Interviewer: The target is a periplasmic heavy metal sensor from Flavobacterium.

Target sequence: MLAFTINANAQENKSNAQENAKKESLELAQVVGISGTQVADFERLFEMKNQTLEIQDLSVERRTEMTRIVDLKIRASLTAEQMAKLEANTALYNKLVGKQPEKK

Starting minibinder: DFESEEEKELEEAILSAIKAALKYAVEQGDVELFWSTFKNALKLANKLGNVELFRKALELAWDIMQRAKEEEEQ

Designer: All structures and binding outcomes here are computed, and none is measured.

Interviewer: What do F34L and L42V do in the binder's helix 2?

Designer: They are predicted to weaken binding sharply. Binder Leu42 touches target Thr52 and Ile55, while the shorter valine reaches only Ile55. Position 34 has no steady target contact either way. The pose shifts and binder Trp35 and Lys39 lose hydrogen bonds, but either edit could be responsible.

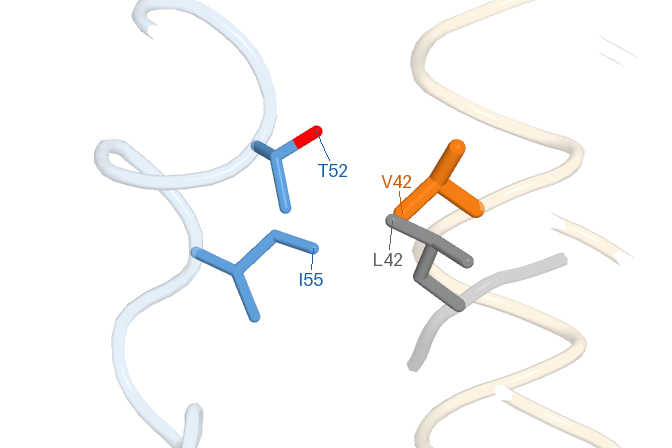
L42V near target Thr52 and Ile55, with the old side chain gray, the new one orange and target residues blue. Each close-up shows one of several predicted models, with close polar atoms joined by dashes; a bond that most other predictions lack is treated as absent in the text.

Interviewer: What about F54D and L58I in helix 3?

Designer: The pair scores far below the parent, with no reliable placement on the target. In the parent, binder Phe54 lies against target Leu58, Arg62 and Glu65, and binder Leu58 against target Met48, Met66 and Ile69. Aspartate probably suits this partly greasy surface poorly, and isoleucine's earlier branching may also matter.

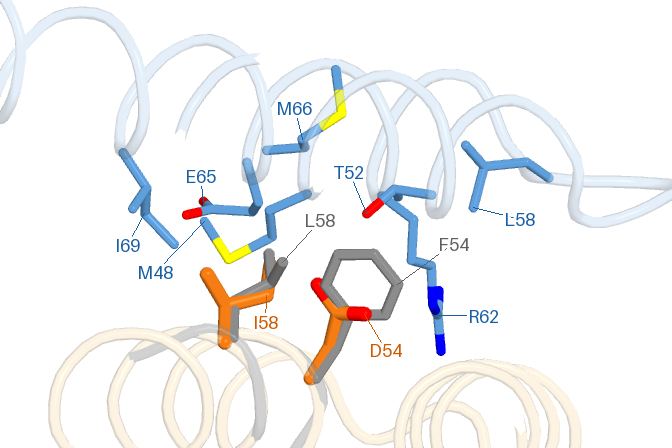
L58I and F54D overlaid on the parent's pose, near target Met48, Leu58, Arg62 and Met66.

Interviewer: And K39I with L42F, in helix 2?

Designer: Predicted binding weakens greatly, and the pose becomes uncertain. Binder Lys39 hydrogen-bonds to target Gln51 and forms a salt bridge with Glu54, neither of which an isoleucine side chain can do. Phenylalanine may also crowd the space beside target Thr52 and Ile55.

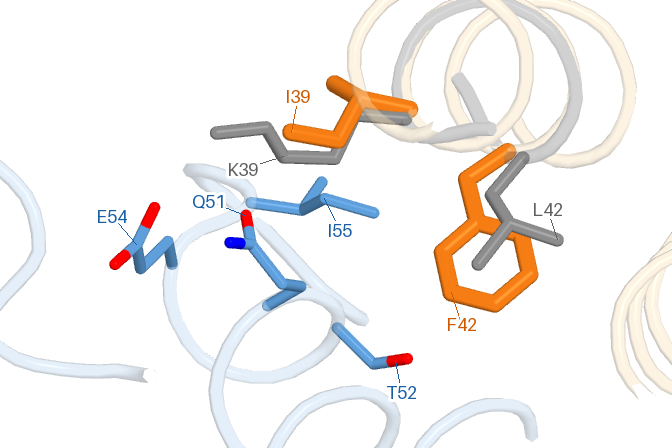
K39I and L42F overlaid on the parent's pose, near target Gln51, Thr52, Glu54 and Ile55.

Interviewer: How do W35R in helix 2 and W62T in helix 3 fare?

Designer: Far below the parent. Binder Trp35 hydrogen-bonds to target Glu47 and covers Met48 and Gln51. Arginine makes a salt bridge with Glu47, but leaves the other two and sits near the positive target Arg44. Binder Thr62 keeps target Met48 and Lys73 while losing Arg44 and Leu45. Removing both broad rings probably costs more than the bridge repays.

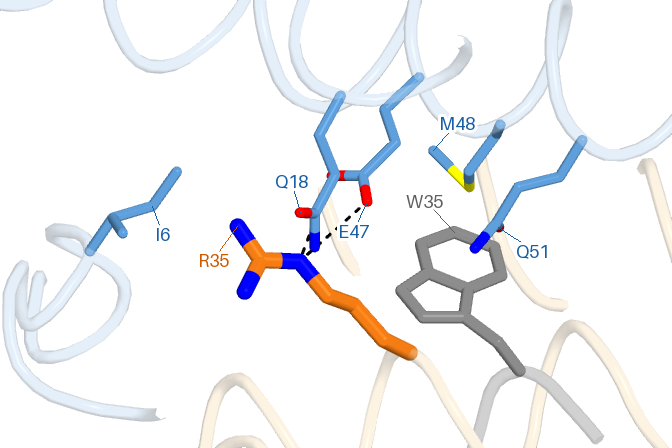
W35R near target Gln18, Glu47, Met48 and Gln51.

Interviewer: What comes of F38I and A45K in helix 2?

Designer: A large predicted weakening, with no dependable pose. Binder Phe38 spans target Met48, Gln51 and Thr52, which the smaller isoleucine may fail to cover. Binder Ala45 only grazes target Arg62, so lysine could bring crowding and repulsion there.

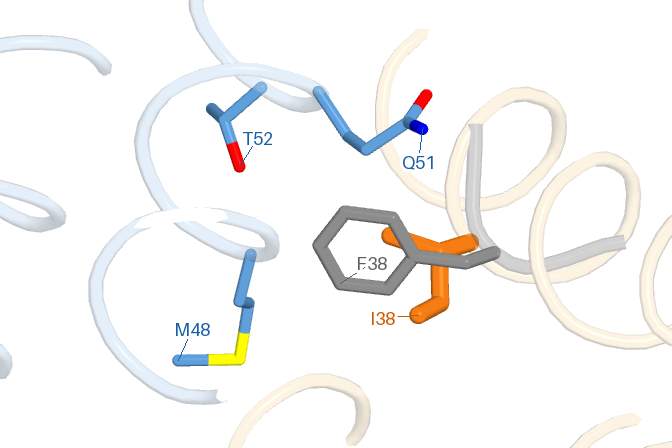
F38I overlaid on the parent's pose, near target Met48, Gln51 and Thr52.

Interviewer: What about the loop edits E3M and G49K?

Designer: They are predicted to strengthen binding, and this design becomes the parent. Binder position 3 has no steady target contact before or after, and Lys49 brushes target Arg62 as lightly as glycine does. The contacts don't explain the gain.

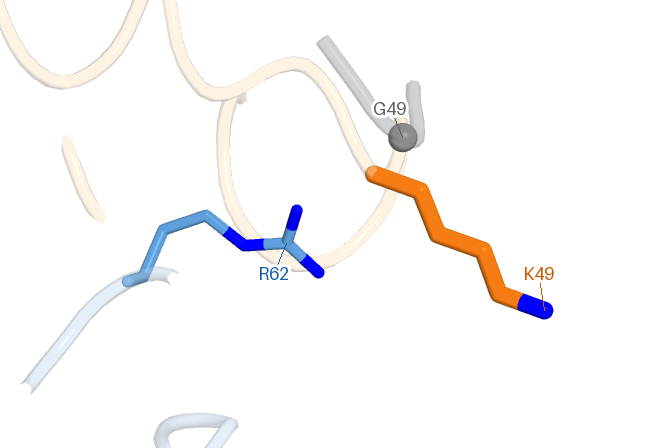
G49K near target Arg62.

Interviewer: And N50D in the loop, with L58Q in helix 3?

Designer: That scores below the parent. Binder position 50 stays at the fringe of target Arg62. Binder Gln58 keeps target Met66 and Ile69 and adds a hydrogen bond to Thr52, but loses Met48. A polar amide is probably a poor trade for leucine among these hydrophobic neighbours, though N50D may contribute.

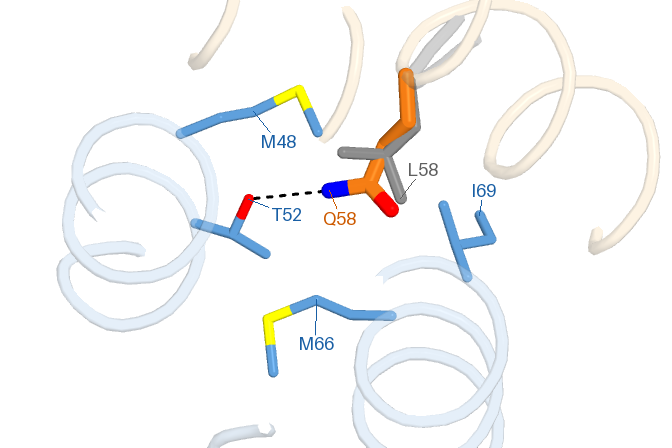
L58Q near target Met48, Thr52, Met66 and Ile69.

Interviewer: How about K49E in the loop and R55W in helix 3?

Designer: The pair is predicted to weaken binding. Binder Arg55 rests against target Glu65 and Ile69, whereas tryptophan hardly reaches them. A flexible, positive chain may fit beside Glu65 better than a rigid ring, even with target Arg68 nearby. Binder Glu49 also loses the faint contact with target Arg62.

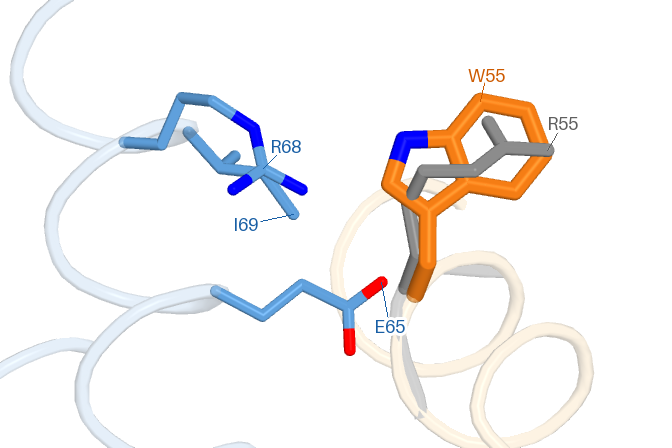
R55W near target Glu65, Arg68 and Ile69.

Interviewer: What happens with L42I in helix 2 and L58N in helix 3?

Designer: They score well below the parent, a large drop. Binder Ile42 loses target Thr52, as valine does, and binder Asn58 loses target Met48, as glutamine does. Nearby contacts rearrange too. Leucine's shape and hydrophobicity seem to suit both sites, although neither edit is tested alone.

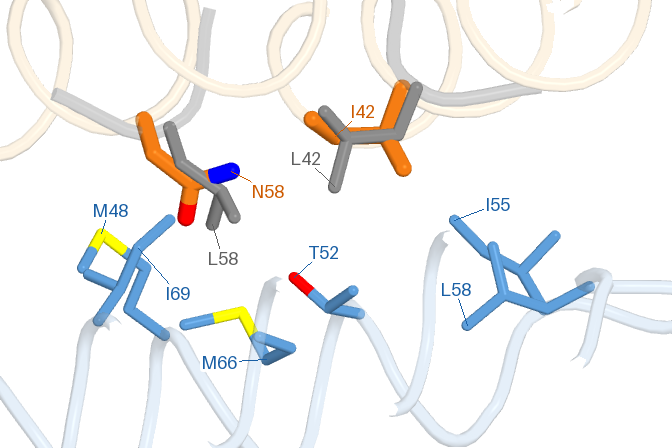
L58N and L42I near target Met48, Thr52, Ile55, Met66 and Ile69.

Interviewer: And K43L in helix 2, with K69Q in helix 3?

Designer: Predicted binding is about unchanged, so the parent stays. Binder Leu43 touches target Ile55 just as lysine does. Binder Gln69 gives up a salt bridge with target Asp41, but replaces a like-charge encounter with target Arg44 with a hydrogen bond. Those effects may cancel.

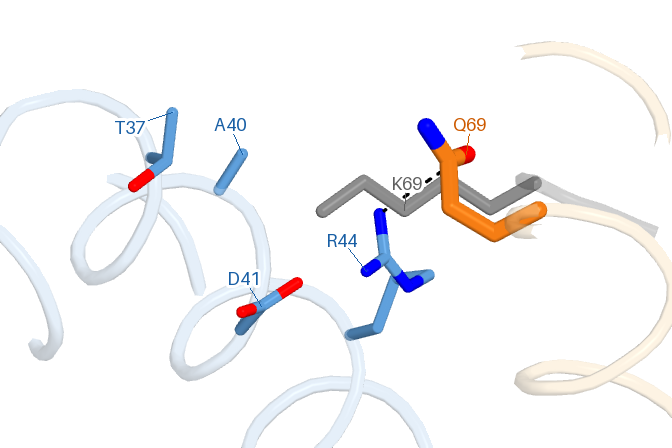
K69Q near target Asp41 and Arg44.

Interviewer: Where do F38R in helix 2 and V51I in helix 3 land?

Designer: Far below the parent. Binder Arg38 hydrogen-bonds to target Thr52 and the backbone of Met48, but loses Gln51, as does neighbouring binder Lys39. Binder Ile51 adds target Glu61 to its contacts with Arg62 and Glu65. I suspect the new bonds cannot pay for putting a charge where the aromatic ring sits.

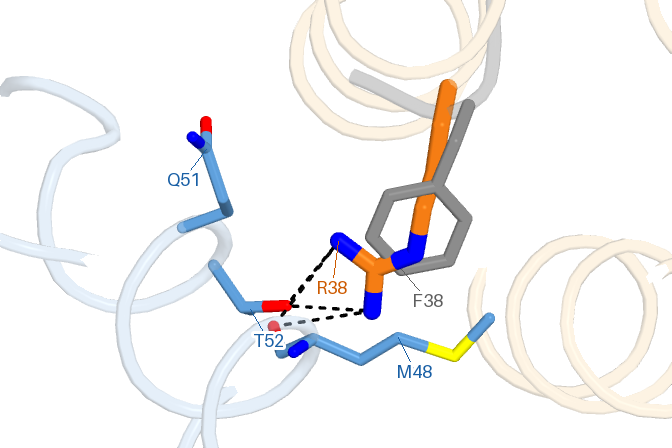
F38R near target Met48, Gln51 and Thr52.

Interviewer: What do N46R in helix 2 and F54Y in helix 3 do?

Designer: They are predicted to weaken binding severely, leaving no trustworthy pose. Binder Asn46 hydrogen-bonds to the target's loop backbone at Asp57 and Ser59, a close fit that the longer arginine may not reproduce. Tyrosine adds a hydroxyl that could be awkward where binder Phe54 meets target Leu58 and Met66.

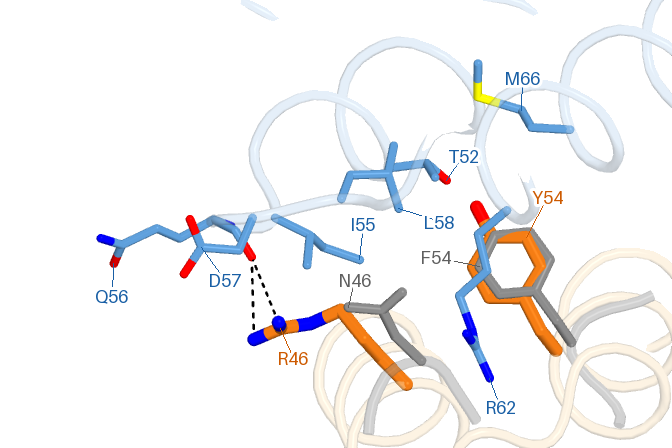
F54Y and N46R overlaid on the parent's pose, near target Asp57, Leu58, Arg62 and Met66.

Interviewer: What about K39L in helix 2 and K49L in the loop?

Designer: This variant scores far below the parent. Binder Leu39 still touches target Gln51 and Ile55, but loses the hydrogen bond to Gln51 and the salt bridge to Glu54. Binder Leu49 gains contact with target Arg62, including a backbone hydrogen bond, evidently without rescuing the design.

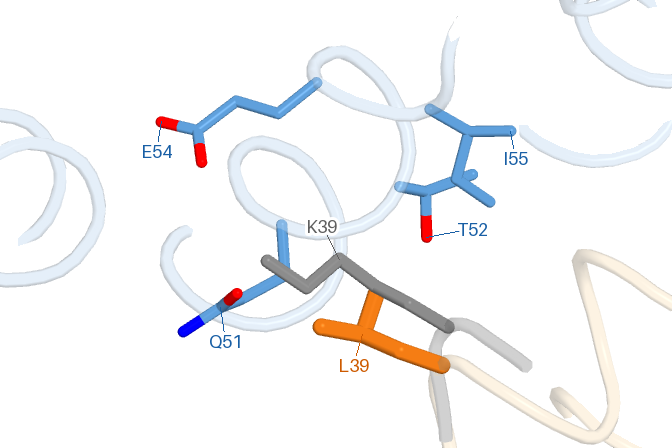
K39L near target Gln51, Glu54 and Ile55.

Interviewer: And K39L paired with K69E in helix 3?

Designer: Again, predicted binding weakens sharply. Binder Leu39 loses the same polar bonds. Binder Glu69 forms a salt bridge with target Arg44 but faces the negative Asp41, and binder Glu59 loses its bridge to target Lys73. Every variant replacing Lys39 fares badly, which suggests its charged tip matters, though each carries a second edit.

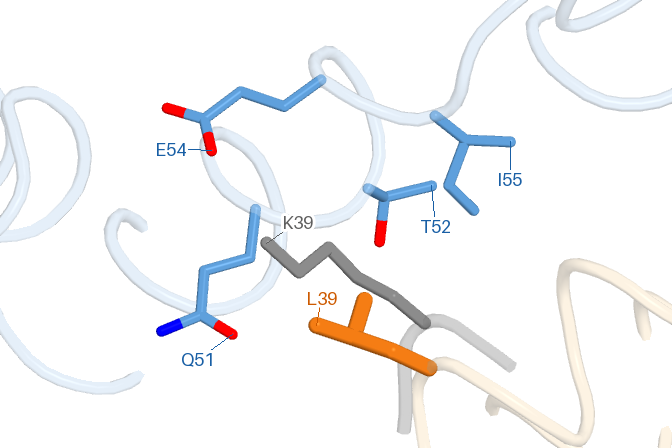
K39L beside target Gln51, Thr52, Glu54 and Ile55.

Interviewer: How do V51T and E72A in helix 3 fare?

Designer: They score above the parent, and both are carried forward. Threonine is about valine's size, so binder Thr51 keeps the contacts with target Arg62 and Glu65, while adding hydrogen bonds to Glu61 and Arg62. A hydroxyl suits this charged patch and is the likelier explanation, but E72A, which has no steady target contact, could help indirectly.

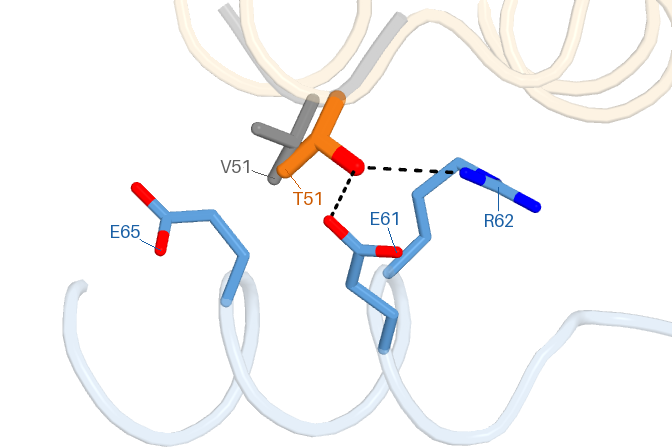
V51T near target Glu61, Arg62 and Glu65.

Interviewer: What about I14V in helix 1 and V31E in helix 2?

Designer: They score about level with the parent, which stays. Binder position 14 has no steady target contact. Binder Glu31 gives up valine's contact with target Ile6 and sits near the like-charged Glu47, so this edge of the interface seems tolerant.

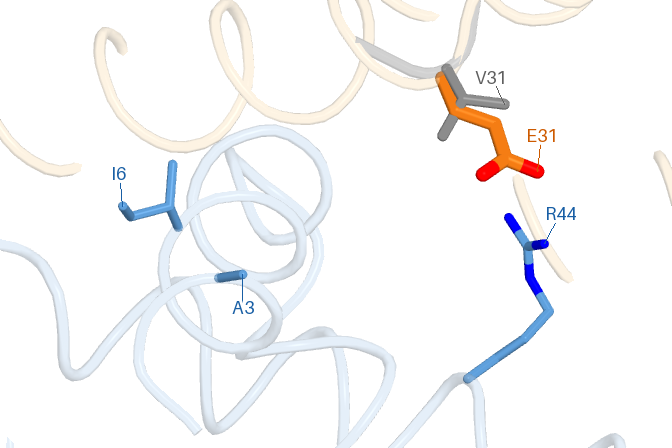
V31E near target Ala3, Ile6 and Arg44.

Interviewer: And N50P in the loop, with E59I in helix 3?

Designer: The prediction is weaker binding. Binder Ile59 keeps target Ile69 but loses the salt bridge to Lys73. Binder Pro50 still only skims target Arg62, yet binder Asn46 loses its hydrogen bond to that arginine, and Thr51 its bonds to target Glu61 and Arg62. Proline's rigid backbone may be displacing its neighbours.

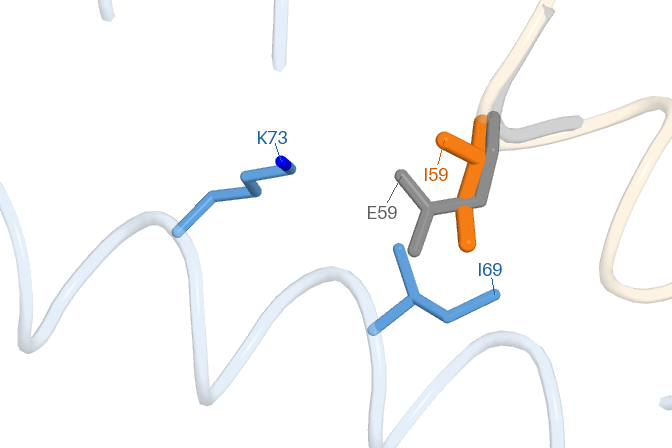
E59I near target Ile69 and Lys73.

Interviewer: What do E32V in helix 2 and E59M in helix 3 do?

Designer: Predicted binding stays much the same. Binder position 32 makes no steady target contact. Binder Met59 loses the salt bridge but lies against both target Ile69 and Lys73. The bridge therefore looks replaceable, which hints that proline or isoleucine's shape accounts for the previous round's drop.

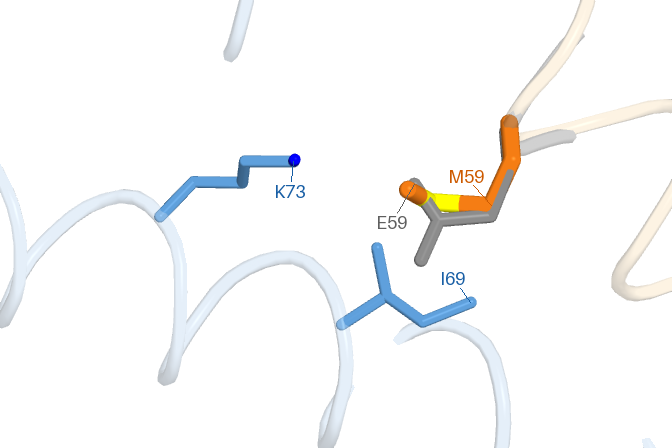
E59M near target Ile69 and Lys73.

Interviewer: Which design comes out best overall?

Designer: The one carrying E3M, G49K, V51T and E72A. It scores above the start, and its modelled interface is confident.

Final sequence: DFMSEEEKELEEAILSAIKAALKYAVEQGDVELFWSTFKNALKLANKLKNTELFRKALELAWDIMQRAKEEAEQ

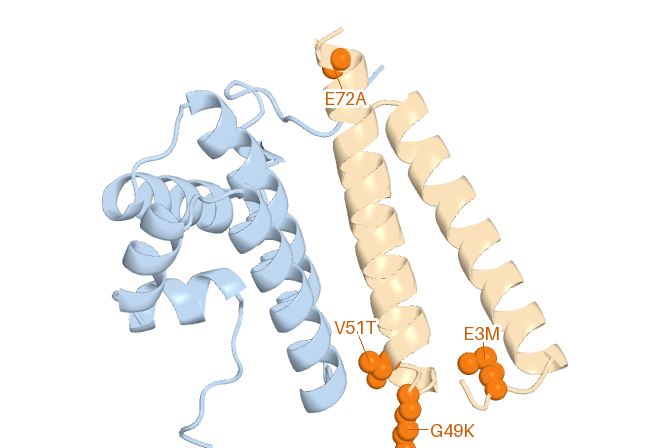
The final complex, with the target pale blue, the binder pale orange and side chains that differ from the start as orange spheres.

Interviewer: What does this target want from a binder?

Designer: Because the edits come in pairs, individual preferences are inferred. The predictions favor a hydrophobic core from helices 2 and 3: binder Trp35, Phe38, Leu58 and Trp62 around target Met48, Leu42 against target Thr52 and Ile55, and Phe54 against target Leu58 and Met66.

Around that core they favor well-placed polar groups: binder Lys39 for target Gln51 and Glu54, Asn46 for the target's loop backbone, Thr51 for target Glu61 and Arg62, and Arg55 beside target Glu65. Binder positions 31, 43, 59 and 69 tolerate some substitutions.

They disfavor shrinking the core's rings, swapping its leucines for beta-branched residues, or putting polar or charged groups into it, even when a new hydrogen bond appears. A hydrophobic replacement for binder Lys39 and a proline just before Thr51 also look best avoided.